Q: What surface does this nanobody cover on its target, a bacterial DUF1330 domain-containing protein?

Target: MIKPAYWMARSQVINPAEYSEYVKRAGPASRDYGAEILSRGGRFEILEGTLQFQRFVLVKYPSFDAAMDFYHSQAYREAAAFRLSGAGINELVIVEGEDSG

Starting nanobody: EVKLVESGGGLVQPGGSLRLSCAASGFTFSDYMMGWYRQTPGKQRDLVADISTSGNPAYGDSVKGRFTISRDNTKNTVYLQMNSLKPEDTAVYYCARPDSEWDSADFYWGQGTQVTVSS

A: It covers a patch of strands, loops and helix. Its framework lies against target Q12 to A17, CDR1 and CDR2 meet target R43 to E45 and Q54, and CDR3 reaches target V23, I37 and R40. Numbering is sequential along each chain. All structures and binding effects here are computed, not measured.

Q: What does the first trial, W102->L in CDR3, do?

A: It is predicted to be harmless, and the starting design remains the current lead. Tryptophan rests against target R31, I37 and R40, with a backbone hydrogen bond to R40. Leucine only grazes R40, but binder D103 gains a salt bridge to that arginine, which may offset the loss.

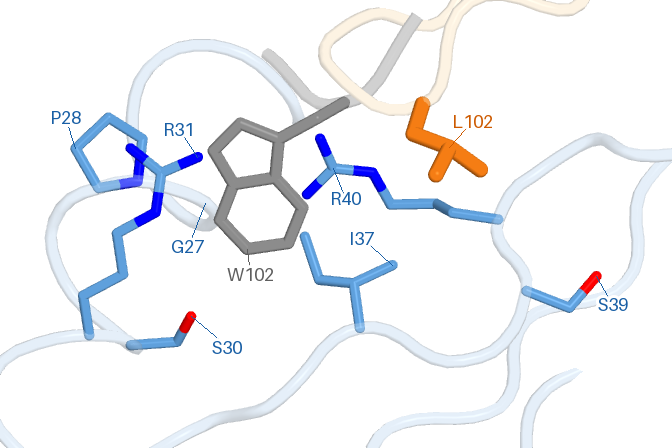
W102->L near target R31, I37 and R40, with the old side chain gray, the new one orange and target residues blue. Throughout, dashed lines are the polar contacts of just the one model drawn; the text goes by what most predictions agree on, which may be fewer bonds.

Q: And its neighbour, D103->A?

A: The score is about level, so the lead stays. Aspartate only brushes target V23 and R40, and alanine has no lasting contact, so there seems little to lose.

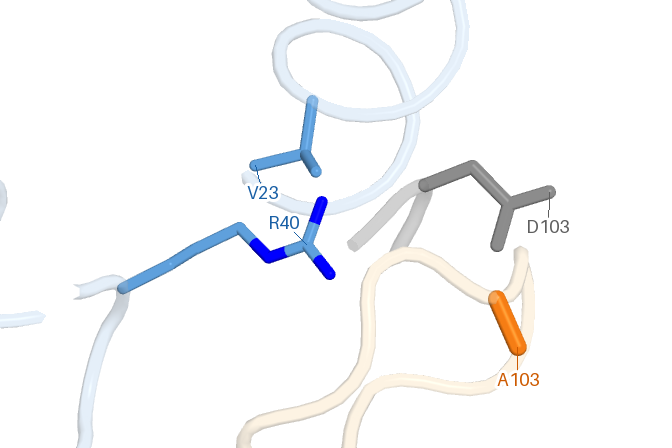
D103->A with target V23 and R40.

Q: How does P98->W in CDR3 fare?

A: It is superior by the score and becomes the current lead. Proline has no stable contact, whereas tryptophan lies against target V13, Q54 and R55. The surface its broad ring covers probably outweighs the loss of binder Y37's hydrogen bond to the target V13 backbone.

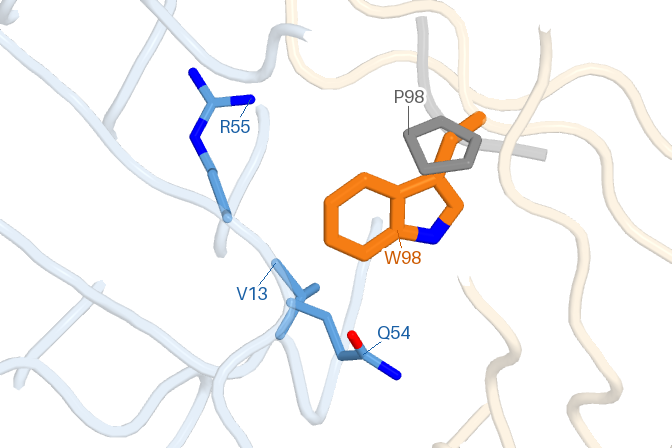
P98->W with target V13, Q54 and R55.

Q: What about I51->S in CDR2?

A: This replacement is predicted to be neutral and is not kept. Neither side chain holds a contact with the target. Elsewhere, binder D103 gains a salt bridge to target R40 while binder W102 leaves target R31.

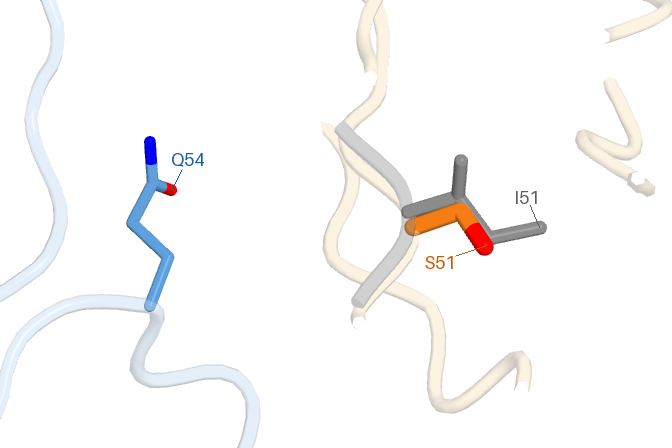
I51->S with target Q54.

Q: What happens with M33->F in CDR1?

A: It is expected to hurt, so methionine stays. Methionine sits against target Q54, and phenylalanine adds target F44. Binder P57 and A105 gain backbone hydrogen bonds, but binder W102 loses its contact with target R31 and its bond to R40. The rigid ring may shift how the nanobody sits.

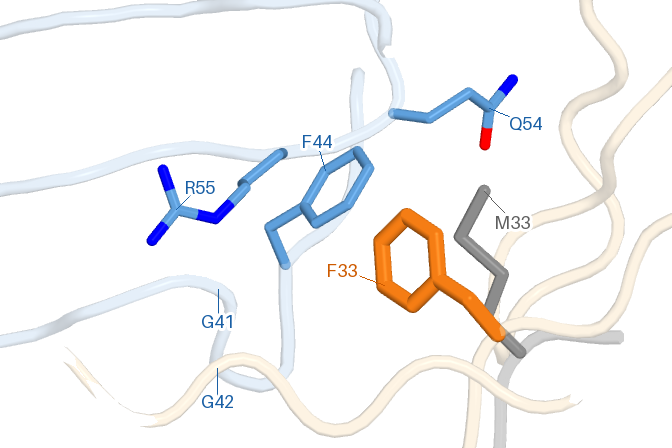
M33->F with target F44 and Q54.

Q: And S100->Y in CDR3?

A: It makes no clear difference to the score and is set aside. Serine hydrogen-bonds to the backbone of target G41. Tyrosine trades that bond for packing against G41 and G42, apparently an even exchange, although binder W102 loses touch with target R31.

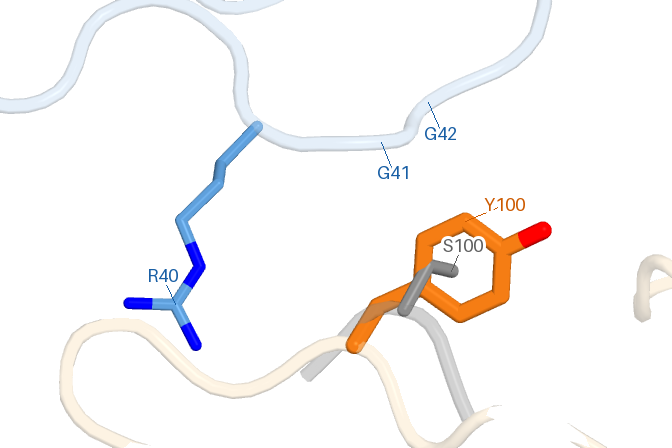
S100->Y with target G41 and G42.

Q: What does A58->S in CDR2 do?

A: It is predicted to be helpful and joins W98 in the current lead. Alanine touches target Q52 and Q54. Serine stays against Q52 and hydrogen-bonds to its backbone, so a small hydroxyl seems to suit this polar loop. The gain comes despite lost contacts from binder W102 to target R31 and binder A105 to target V23.

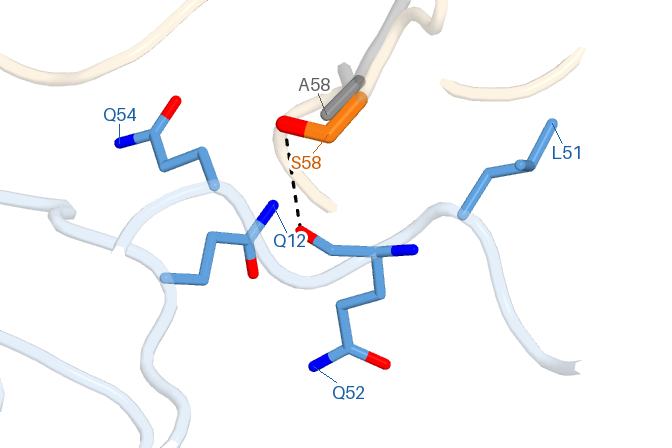
A58->S with target Q12, Q52 and Q54.

Q: Staying in CDR2, what about S52->Y?

A: It is far inferior by the score and is dropped. Serine touches target F44. Tyrosine also reaches target I46, L51 and F53 and bonds to the backbone of Q52 and F53. However, hydrogen bonds from binder S54 to target E45 and binder Y59 to target Q12 disappear, suggesting that the bulk displaces its neighbours.

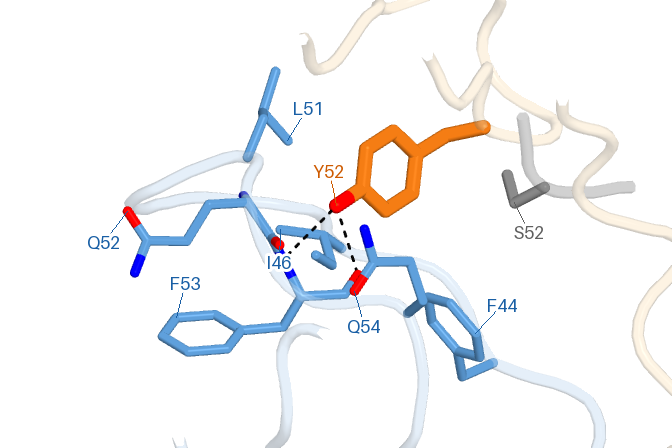
S52->Y with target F44, I46, L51 and F53.

Q: How does D106->S in CDR3 compare?

A: It is expected neither to help nor to hurt, leaving the lead unchanged. Aspartate skims target S20 and K24, and serine makes no persistent contact, so the charge appears dispensable.

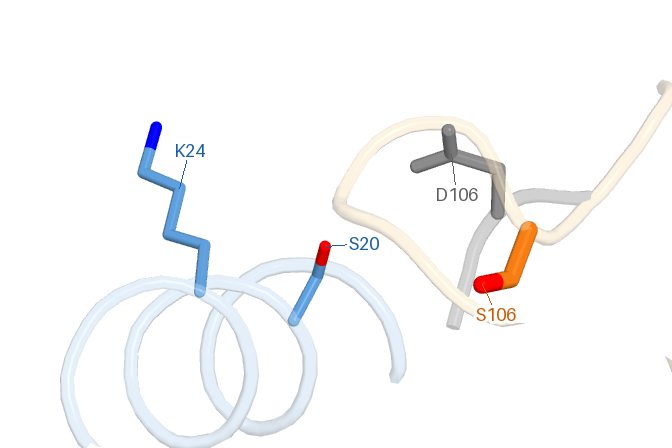
D106->S with target S20 and K24.

Q: What comes of M33->W in CDR1?

A: It is predicted to be very harmful and is not kept. Like phenylalanine, tryptophan adds target F44 to the existing Q54 contact. The contacts do not explain so large a drop, though the ring may fit poorly.

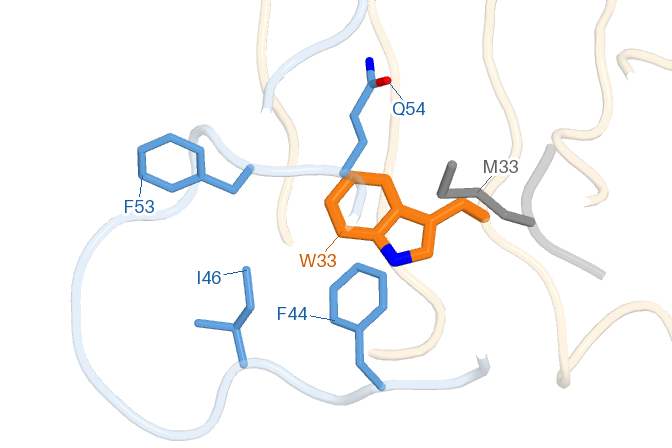
M33->W with target F44 and Q54.

Q: And S52->E in CDR2?

A: This is expected to hurt badly, so serine stays. Glutamate keeps target F44 and adds I46, while binder A105 regains target V23 and binder D50 loses its hydrogen bond to target Q54. As with tyrosine, size may be the trouble, here compounded by a charge beside nonpolar residues.

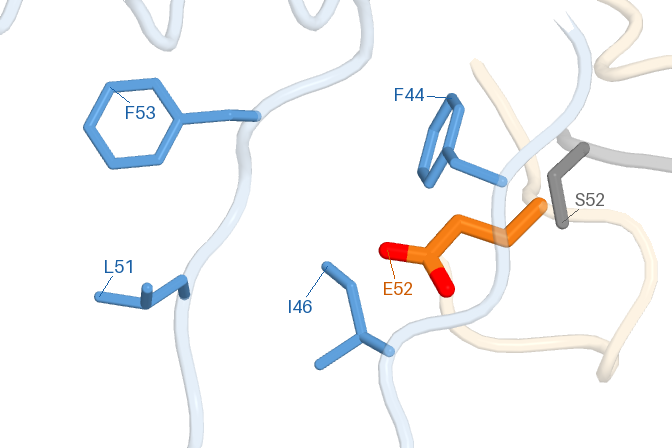
S52->E with target F44 and I46.

Q: What is the result of S100->R in CDR3?

A: The replacement is predicted to be harmless, but the lead stands. Serine's bond to the target G41 backbone gives way to glancing contacts with G41, G42 and R43. Together with the tyrosine trial, this suggests that the bond matters little.

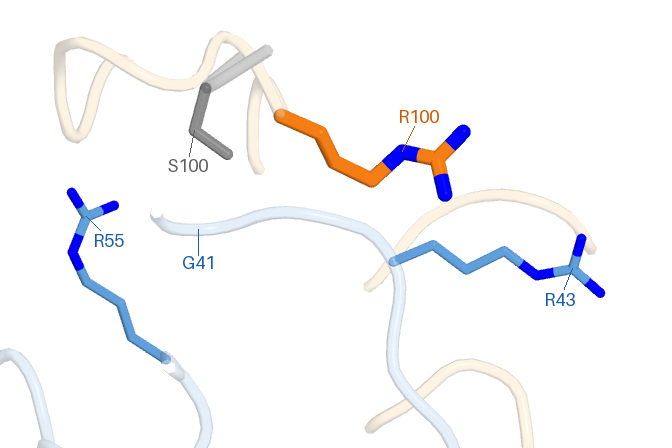
S100->R with target G41, R43 and R55.

Q: How about A105->L, also in CDR3?

A: By the score it is far superior, and it enters the current lead alongside W98 and S58. Alanine scarcely reaches target S20, V23 and R55. Leucine settles against V23 and R55, its backbone hydrogen-bonds to S20, and binder S100 gains a bond to target R55. The longer nonpolar side chain probably fills space that alanine leaves open.

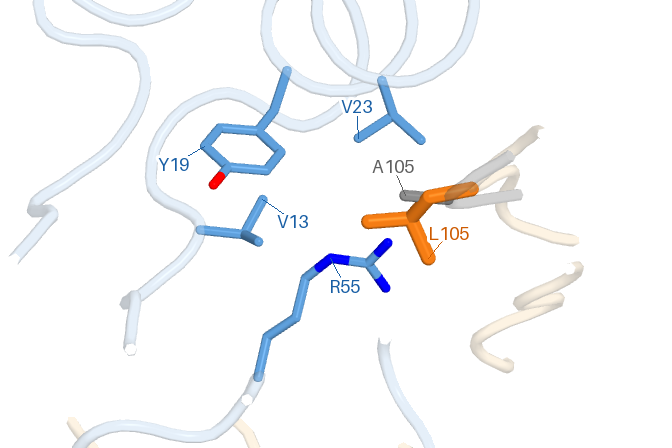
A105->L with target V23 and R55.

Q: What does M33->R in CDR1 do?

A: It is expected to hurt greatly and is dropped. Methionine now touches target F44 and Q54, whereas arginine keeps only F44. Binder S58 regains a bond to target Q52, but those from binder N56 to target Q54 and binder S100 to target R55 vanish. Like the rings, arginine may be too large here.

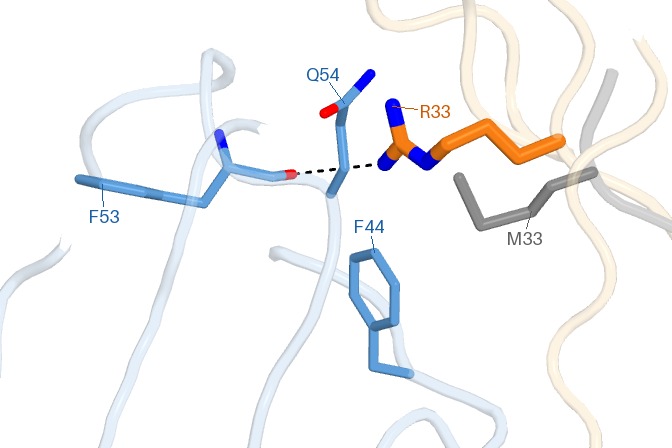
M33->R with target F44 and Q54.

Q: And D50->R in CDR2?

A: It is predicted to be very harmful, so aspartate stays. Aspartate lies against target Q54 and hydrogen-bonds to it. With arginine the complex cannot be modelled reliably, so no contacts explain the result. A long, positive side chain may simply not fit.

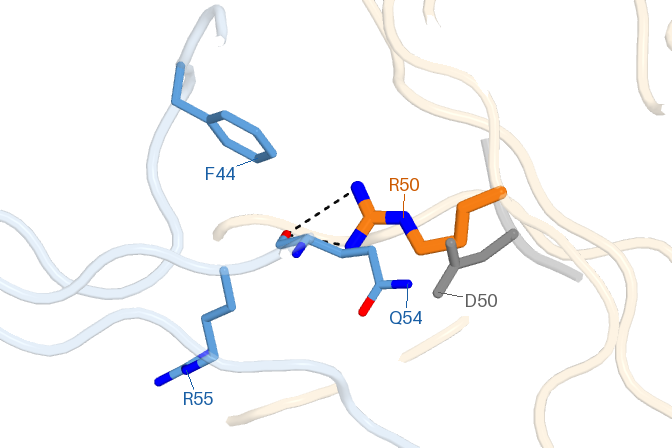
D50->R with target F44, Q54 and R55.

Q: What about S52->F in CDR2?

A: It is much inferior by the score and is not kept. Phenylalanine extends serine's contact with target F44 to I46, L51 and Q54. Binder S58 gains a bond to target Q52, but binder N56 and S100 lose theirs to target Q54 and R55, respectively. Crowding would account for all three replacements here.

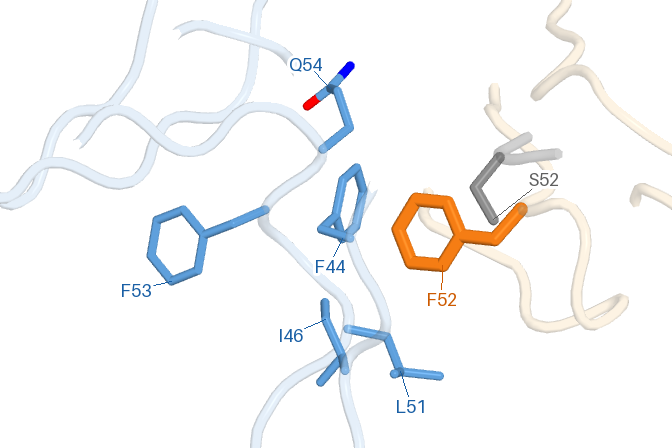
S52->F with target F44, I46, L51 and Q54.

Q: Which design ranks highest overall?

A: The one carrying P98->W, A58->S and A105->L. It is far superior to the start by the score, and its interface is predicted with confidence.

Its sequence: EVKLVESGGGLVQPGGSLRLSCAASGFTFSDYMMGWYRQTPGKQRDLVADISTSGNPSYGDSVKGRFTISRDNTKNTVYLQMNSLKPEDTAVYYCARWDSEWDSLDFYWGQGTQVTVSS

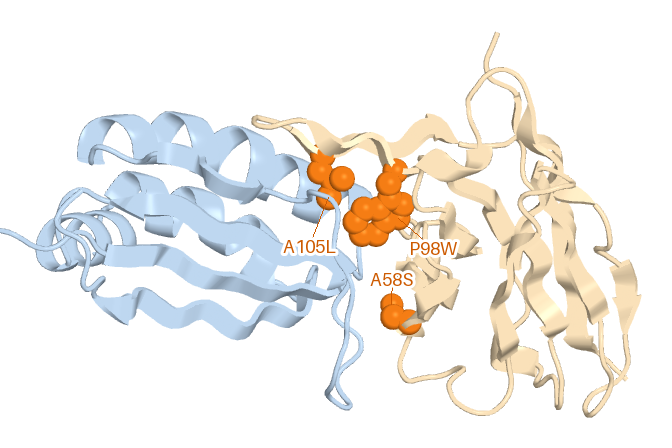
The whole final complex, with the target pale blue, the binder pale orange and binder W98, S58 and L105 as orange spheres.

Q: What does this target want from a binder?

A: The predictions favor substantial nonpolar side chains at two CDR3 positions: tryptophan at 98 against target V13, and leucine at 105 against target V23 and R55. In CDR2 they favor short polar ones: D50 bonding to target Q54, S52 beside target F44, and S58 near target Q12 and Q52. In CDR1, flexible M33 suits target F44 and Q54. Framework Y37, Q44, L47 and W109 cover the target's Q12 to P16 stretch, though no trial tests them.

Binder positions 51, 100, 102, 103 and 106 tolerate the replacements tried. The predictions argue against aromatic rings or arginine at 33, larger side chains at 52 and arginine at 50, even where a replacement touches more of the target.